User: The target is a peptidase C39 domain-containing protein from Eubacteriales.

Target sequence: MQWDKRWGYKMYGDDVAGLTACGPVCLSMVSVYLLQDTKYSPDYMIDWAKKNGYCVKGHGSLWTLISEGGKKLGLDATEIPLDEQRIINNLEVGNPIICIMGPGAFTSTGHFIVLTGYENGKIKINDPNSYSNSEKEWEYDDIYDQINNLWVLRQQ

Starting minibinder: MTYKEKVKSAKMFVGNLLRDNLDKSKEENKELFKEEFKEYYIEYLADDGYNEEEYQDLVSKAEKFLNELLNDPELLMKQLVI

Computed backbone of the complex, before any changes:
């Protein structure tokens, strides 16, 4: 299944909201995909995250947005170790992975991205702030050191 | 898993433990770490089987990070928000 046809969500166009809203936008992409319901749009999820206390004024999102927030939406959100084979196994069976990234190719400070697939030995991603990064195929060895936390999401 | 992946994962465990237990005291969180880390190692990090030397190294590094977070509110905040 191609990510961009069913659940490859376009980036939210507001750069300021994009910097602080990357968490809710990643959760939106995963929720639309896993729950098969377009009500989980970026706008909806941003408002939802604010209402539920996951947004920190002047900053980004609490990391519990993914774990607790995912569970509140009816998803299974499981923290996993940084393990290449475990990551690949989940991506191959259609379980997306939300990552918090530290400084590197995606951010200078901190950022949420979604790992969406694994094809031809490469990882597919959706970066809510970068169409260019989202079009690339990524080697695990080039990104794993930048991953500061990660969650597998699935339907319950 | 490489050694670097195991160390990063062990630190992720510590951060996740604290995020889930912010209502608990420093002493309670240290006890939770002692109760839970070995099973986490066995289940997720011991991919070539249990190794006592590896376990002692990883638990030491994770405990050091736990203590750093418990004693530095600004550093802990960085584990809570992006």
């Amino acid at each position: 299944m191609q990510w961009d046809k069913r659940w490859g969500y376009k980036m939210y166009g507001d750069d300021v909201a994009g910097l602080t809203a990357c968490g809710p936008v990643c959760l939106s992409m995963v929720s639309v995909y896993l729950l098969q319901d377009t009500k989980y749009s970026p706008d909806y999820m941003i408002d939802w995250a604010k209402k539920n206390g996951y947004c920190v004024k002047g900053h980004g999102s609490l990391w519990t947005l993914i774990s607790e927030g995912g569970k509140k939406l009816g998803l299974d959100a499981t923290e996993i170790p940084l393990d290449e084979q475990r990551i690949i196994n989940n991506l191959e069976v259609g379980n997306p992975i939300i990552c918090i990234m530290g400084p590197g190719a995606f951010t200078s400070t901190g950022h949420f991205i979604v790992l969406t697939g694994y094809e031809n030995g490469k990882i597919k991603i959706n970066d809510p702030n970068s169409y260019s990064n989202s079009e690339k195929e990524w080697e695990y060895d080039d990104i794993y050191d930048q991953i500061n936390n990660l969650w597998v999401l699935r339907q319950q | 898993m490489t050694y670097k992946e195991k160390v990063k994962s062990a630190k992720m465990f510590v951060g996740n433990l604290l995020r889930d237990n912010l209502d608990k005291s420093k002493e309670e969180n240290k006890e939770l770490f002692k109760e839970e880390f070995k099973e986490y190692y066995i289940e997720y990090l011991a991919d070539d089987g249990y190794n006592e030397e590896e376990y002692q190294d990883l638990v030491s590094k994770a405990e050091k990070f736990l203590n750093e977070l418990l004693n530095d509110p600004e550093l802990l905040m960085k584990q809570l928000v992006i």

Advisor: All the structures and binding outcomes here are computer predictions, not measurements.

User: What does Y40V, in the binder's second helix, do?

Advisor: It is predicted to destabilize the complex. Y40 only grazes the target's P81, and valine makes no lasting contact with the target. So small a loss hardly explains the result, though the ring may also support the binder's own fold. The starting sequence remains the working design.

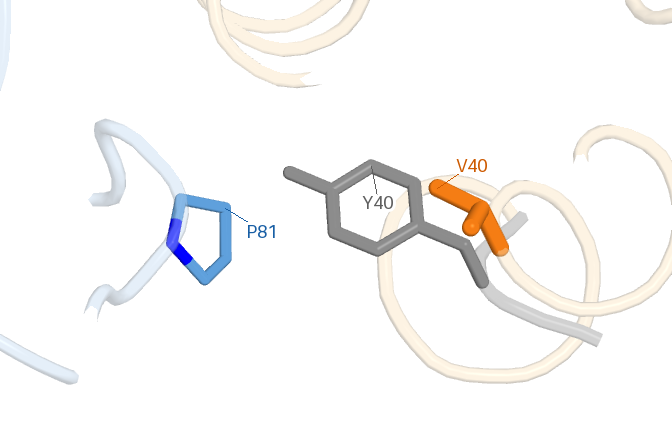
Y40V beside the target's P81, with the old side chain in gray, the new one in orange and target residues in blue. Throughout, dashed lines are the polar contacts of just the one model drawn; the text counts only contacts that most of the models share.

User: What about L80V, in the fourth helix?

Advisor: Predicted stability is about the same. Leucine and valine both form a backbone-to-backbone hydrogen bond with the target's W63, which probably explains why shortening the side chain matters little. The working design keeps L80.

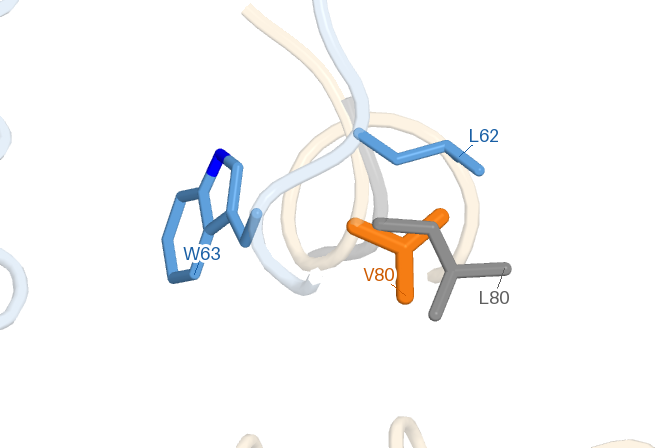
L80V with the target's L62 and W63.

User: How does E5M, in the first helix, fare?

Advisor: The model predicts that it strongly destabilizes the complex. E5 lies against the target's L82, Y140 and Y144 and hydrogen-bonds to Y140. Methionine still meets L82 and Y144 but loses Y140, having no carboxylate to accept a hydrogen bond. Nearby, the binder's K4 and K8 lose packing against the target's D145, and its M12 loses I147. The glutamate seems to help seat this whole stretch of helix, and it stays.

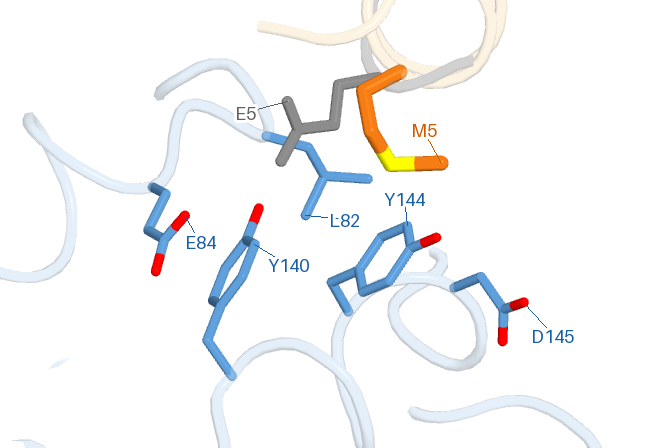
E5M among the target's L82, E84, Y140, Y144 and D145.

User: And I82V, at the binder's C-terminus?

Advisor: This mutation is predicted to stabilize the complex. I82 makes a backbone hydrogen bond with the target's S61 and nestles among I100, G110, H111 and F112. Valine keeps all of these and adds W63, while the binder's V81 shifts from the target's L62 to G60. Being one carbon smaller may let the tail settle more comfortably into this pocket. The variant becomes the working design.

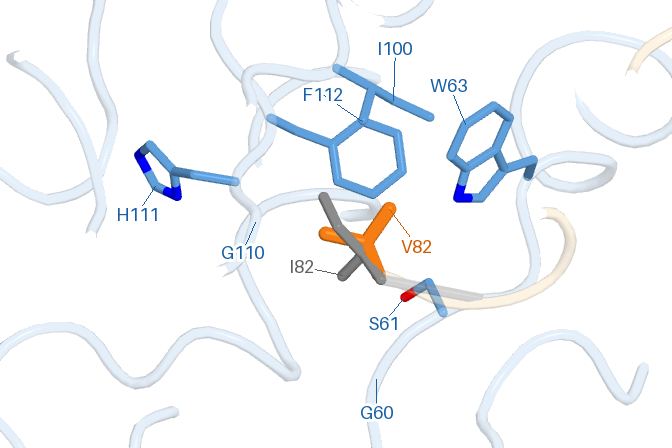
I82V with the target's G60, S61, W63, I100, G110, H111 and F112.

User: What happens with L80I on that background?

Advisor: The complex is predicted to be neither more nor less stable. Isoleucine preserves the backbone bond to the target's W63, as valine does, again suggesting that the main chain does the work here. The working design is unchanged.

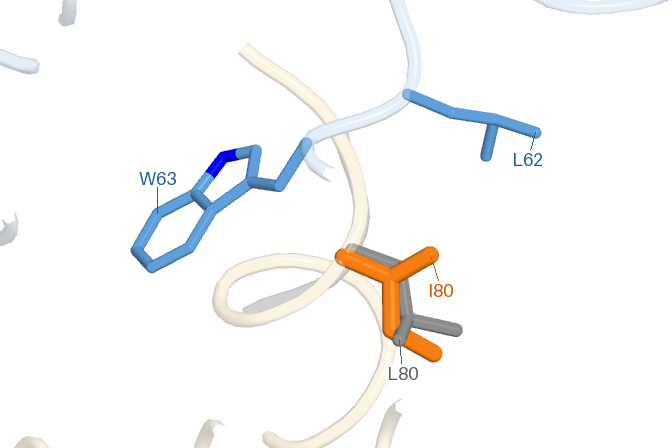
L80I next to the target's L62 and W63.

User: What is the effect of R19W, in the first helix?

Advisor: A large destabilization is predicted. R19 rests against the target's W63, and tryptophan touches W63 plus L62 and T64, so the contacts alone don't account for the drop. Possibly a flexible, positive side chain suits the face of W63, whereas a rigid double ring crowds the segment that also holds the binder's tail. R19 is retained.

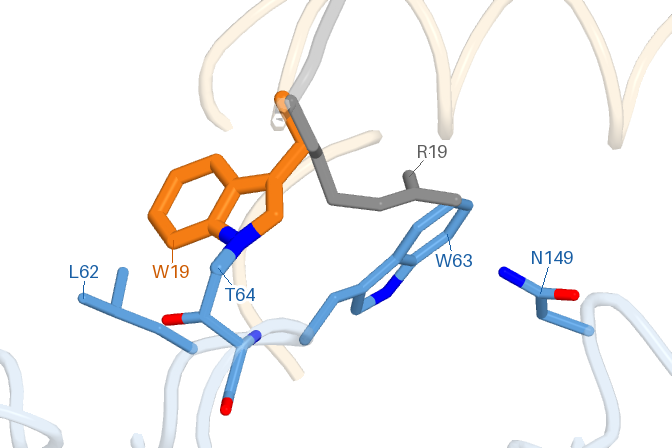
R19W with the target's L62, W63, T64 and N149.

User: How does the pair N16Q/Y44D do?

Advisor: Together they are predicted to destabilize the complex. In the first helix, N16 touches the target's E79 and hydrogen-bonds to N149; the longer glutamine keeps E79 but loses that bond. In the second helix, Y44 leans on the target's P81 and R86. Aspartate keeps P81 and trades ring packing against R86 for a salt bridge and a backbone hydrogen bond. Either mutation could be responsible, and neither is kept.

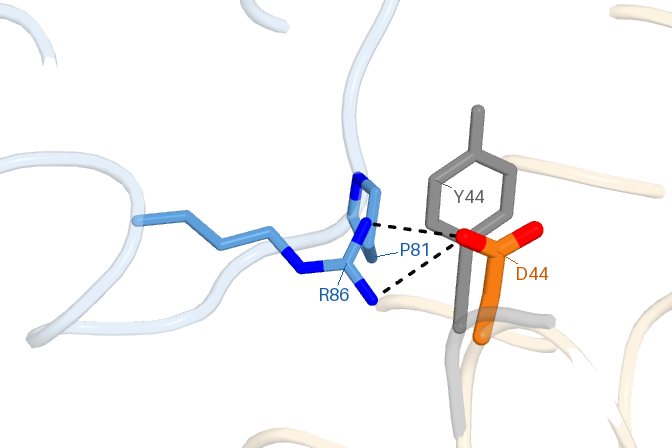
Y44D beside the target's P81 and R86.

User: And N29Q/L80I?

Advisor: This variant leaves predicted stability essentially unchanged. Position 29, in the second helix, has no persistent contact with the target as either amide, and I80 makes the usual backbone bond to the target's W63. The working design still carries only I82V.

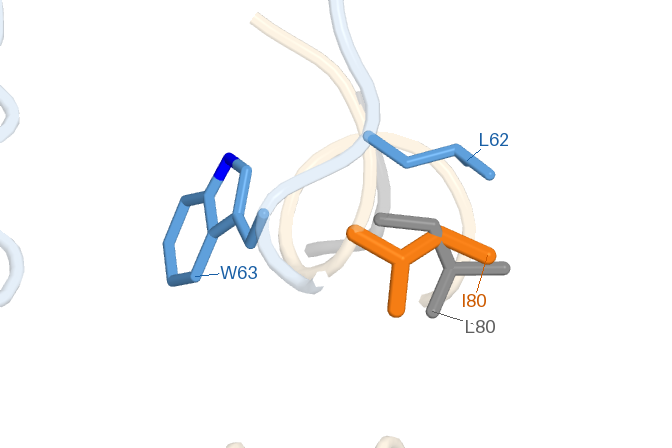
L80I with the target's L62 and W63.

User: What comes of E43K/V82S?

Advisor: The prediction shows no real change in stability. Position 43, in the second helix, merely brushes the target's R86 with either charge. At the tail, serine gives up valine's packing with the target's W63, I100, G110 and H111, but keeps F112 and the S61 backbone bond and gains a hydrogen bond to W63. The pocket may accept a small polar residue, though the two mutations could offset each other. Neither is carried forward.

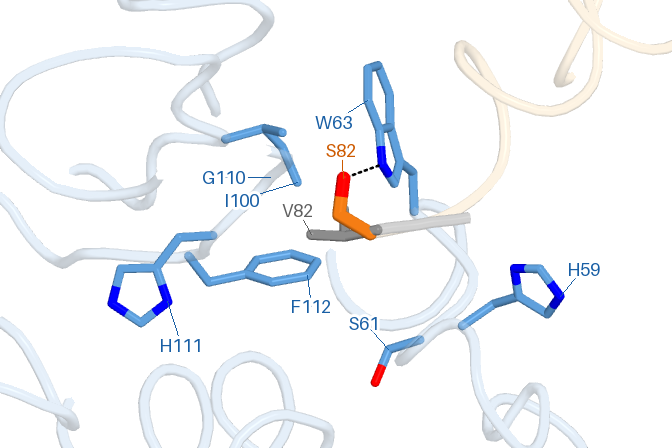
V82S among the target's H59, S61, W63, I100, G110, H111 and F112.

User: What about S9A, in the first helix?

Advisor: It is predicted to destabilize the complex severely. S9 sits against the target's P81 and hydrogen-bonds to the backbone of the target's L82. With alanine, the model cannot place the binder reliably, so there are no new contacts to compare. The missing hydroxyl is the likely cause, since a short bond to the target's main chain can fix a helix in position. S9 stays.

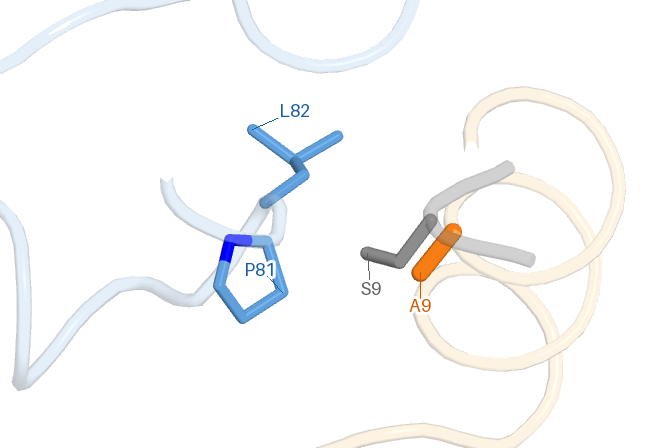
S9A with the target's P81 and L82.

User: How does V82Y turn out?

Advisor: Tyrosine here is expected to destabilize the complex. It keeps valine's S61 backbone bond and its contacts with the target's G110 and F112, but leaves W63, I100 and H111 for H59 and G60. The binder's V81 also loses G60. The ring appears too large to sit where valine does, and the working design keeps V82.

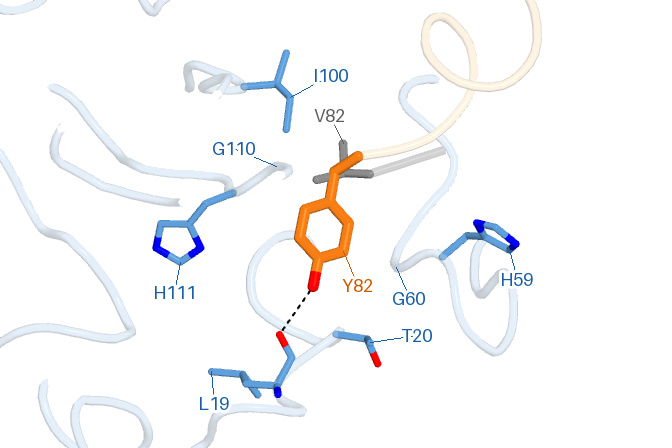
V82Y with the target's L19, T20, H59, G60, I100, G110 and H111.

User: And K78D/V81L?

Advisor: Computed stability holds about level. Position 78, in the fourth helix, only skims the target's W63 as either lysine or aspartate. In the tail, V81 touches the target's V56, H59 and G60; leucine exchanges G60 for L62 and makes a backbone hydrogen bond to W63. This loop of the target seems to accommodate either aliphatic side chain. The working design stays as it is.

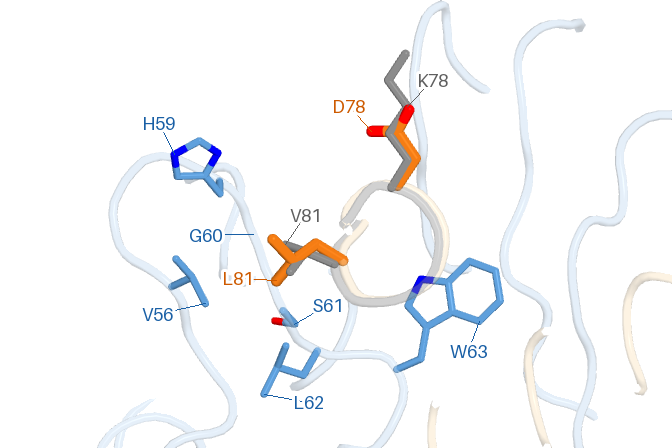
V81L and K78D near the target's V56, H59, G60, S61, L62 and W63.

User: What does M1F/V82Q do?

Advisor: The pair is predicted to destabilize the complex. At the N-terminus, phenylalanine keeps methionine's contact with the target's D83 and adds L82. At the other end, glutamine retains most of valine's contacts but loses the target's H111, and the binder's V81 loses G60. A longer polar side chain may fit the pocket poorly, but M1F is not tested alone and could contribute. Both are dropped.

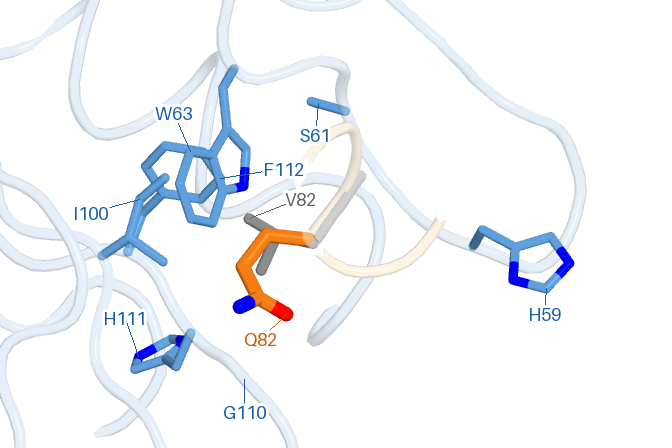
V82Q with the target's H59, S61, W63, I100, G110, H111 and F112.

User: What about V82A?

Advisor: No appreciable change in stability is predicted. Of valine's contacts, alanine keeps only the target's F112 and the S61 backbone bond, while the binder's V81 moves from G60 to S61 and L62. Valine, alanine and serine variants all fare similarly, and those with isoleucine, glutamine or tyrosine less well, so avoiding bulk probably matters more than filling the pocket. V82 remains.

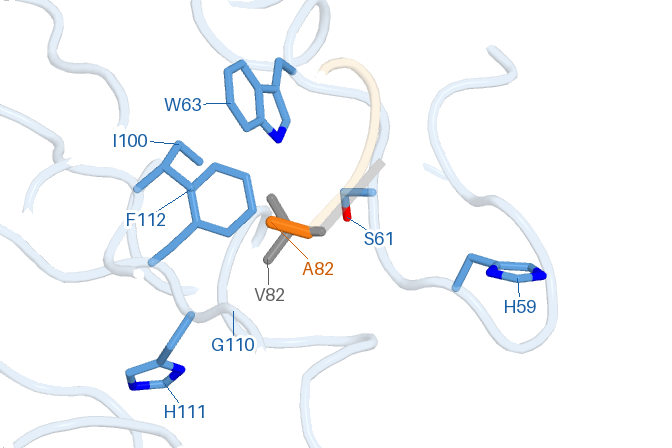
V82A among the target's H59, S61, W63, I100, G110, H111 and F112.

User: How does D20K/L80I fare?

Advisor: It is predicted to stabilize the complex greatly. D20, in the first helix, holds a negative charge close to the target's E79, and lysine replaces that likely repulsion with a salt bridge. I80 keeps the same backbone bond to the target's W63. Because L80I alone makes little predicted difference, the gain most likely comes from D20K. Both mutations join I82V in the working design.

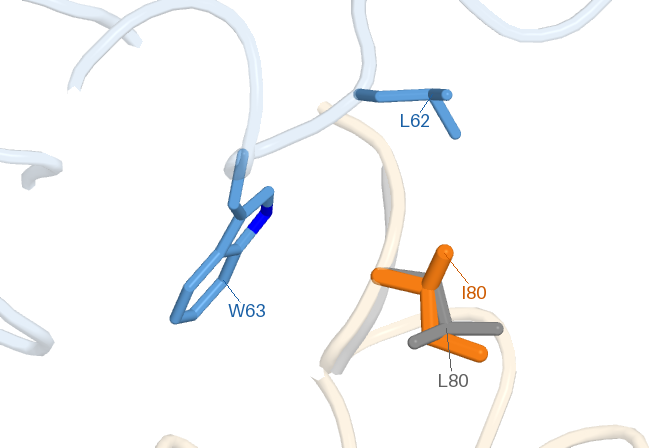
L80I beside the target's L62 and W63.

User: And Q79Y/I80M, in the fourth helix?

Advisor: Predicted stability stays roughly where it is. Glutamine and tyrosine at position 79 both have only marginal contact with the target's W63, and methionine keeps isoleucine's backbone bond to it. The binder's R19 picks up the target's T64, with no evident benefit. The working design keeps Q79 and I80.

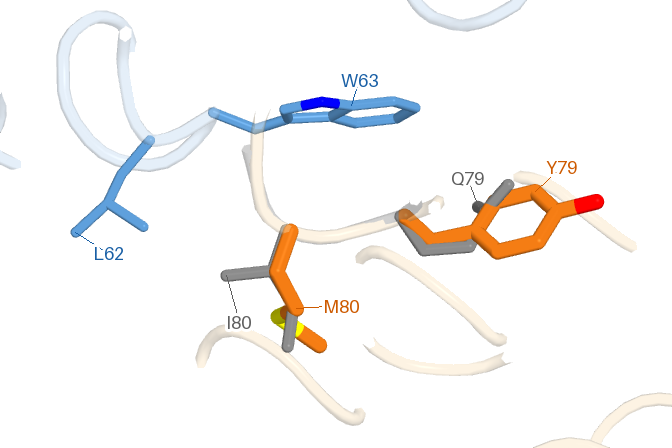
I80M and Q79Y with the target's L62 and W63.

User: What happens with N16A?

Advisor: The mutation is predicted to destabilize the complex. Alanine loses the hydrogen bond to the target's N149 and scarcely reaches E79. The binder's R19 gains a salt bridge with E79, but this evidently does not compensate. The N16Q/Y44D variant loses the same hydrogen bond, which suggests that asparagine's length and amide both suit this spot. N16 is kept.

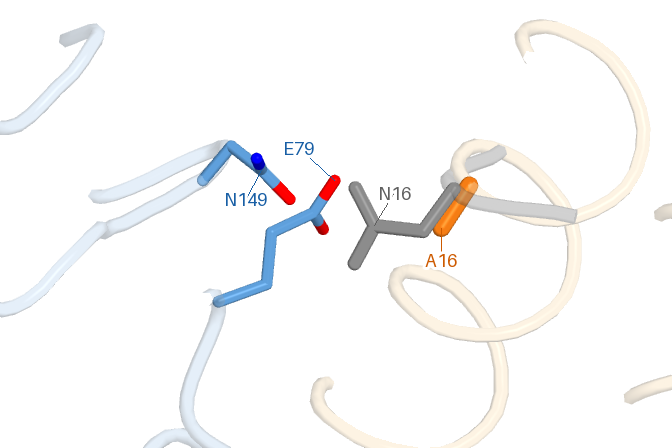
N16A with the target's E79 and N149.

User: Which design is best overall, and what does this target want from a binder?

Advisor: The best is D20K/L80I/I82V, which has a confidently modelled interface and is predicted to form a far more stable complex than the starting design.

Final sequence: MTYKEKVKSAKMFVGNLLRKNLDKSKEENKELFKEEFKEYYIEYLADDGYNEEEYQDLVSKAEKFLNELLNDPELLMKQIVV

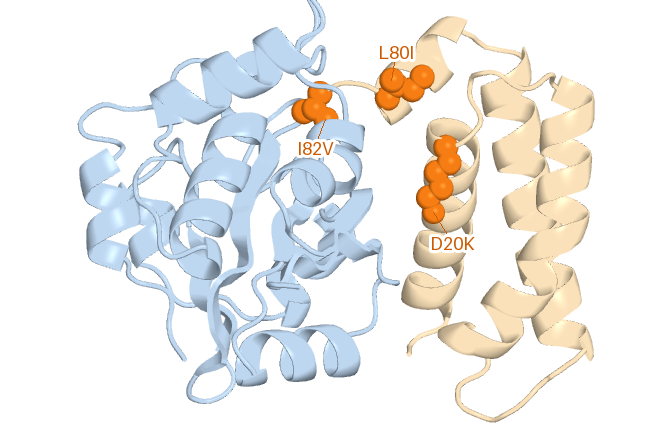
The whole final complex, with the target in pale blue, the binder in pale orange and the side chains that differ from the start as orange spheres.

The predictions favor a first helix held by well-placed polar side chains: glutamate at 5 for the target's Y140, serine at 9 for its L82 backbone, asparagine at 16 for N149 and lysine at 20 for E79. Arginine at 19 is preferred to tryptophan against the target's W63. The binder's K4 and K8 engage the target's D145, and its M12 lies against L82 and I147 through L150, though these three are never varied. In the second helix, the predictions support keeping Y40 and, less certainly, Y44.

The binder's C-terminal end supplies a second anchor, with backbone bonds from position 80 to the target's W63 and from position 82 to S61. Position 80 tolerates several hydrophobic side chains, 81 accepts valine or leucine, and 82 does best with a small residue such as valine. The predictions weigh against bulk at 82, a negative charge facing the target's E79, and giving up the first helix's hydrogen bonds for nonpolar side chains.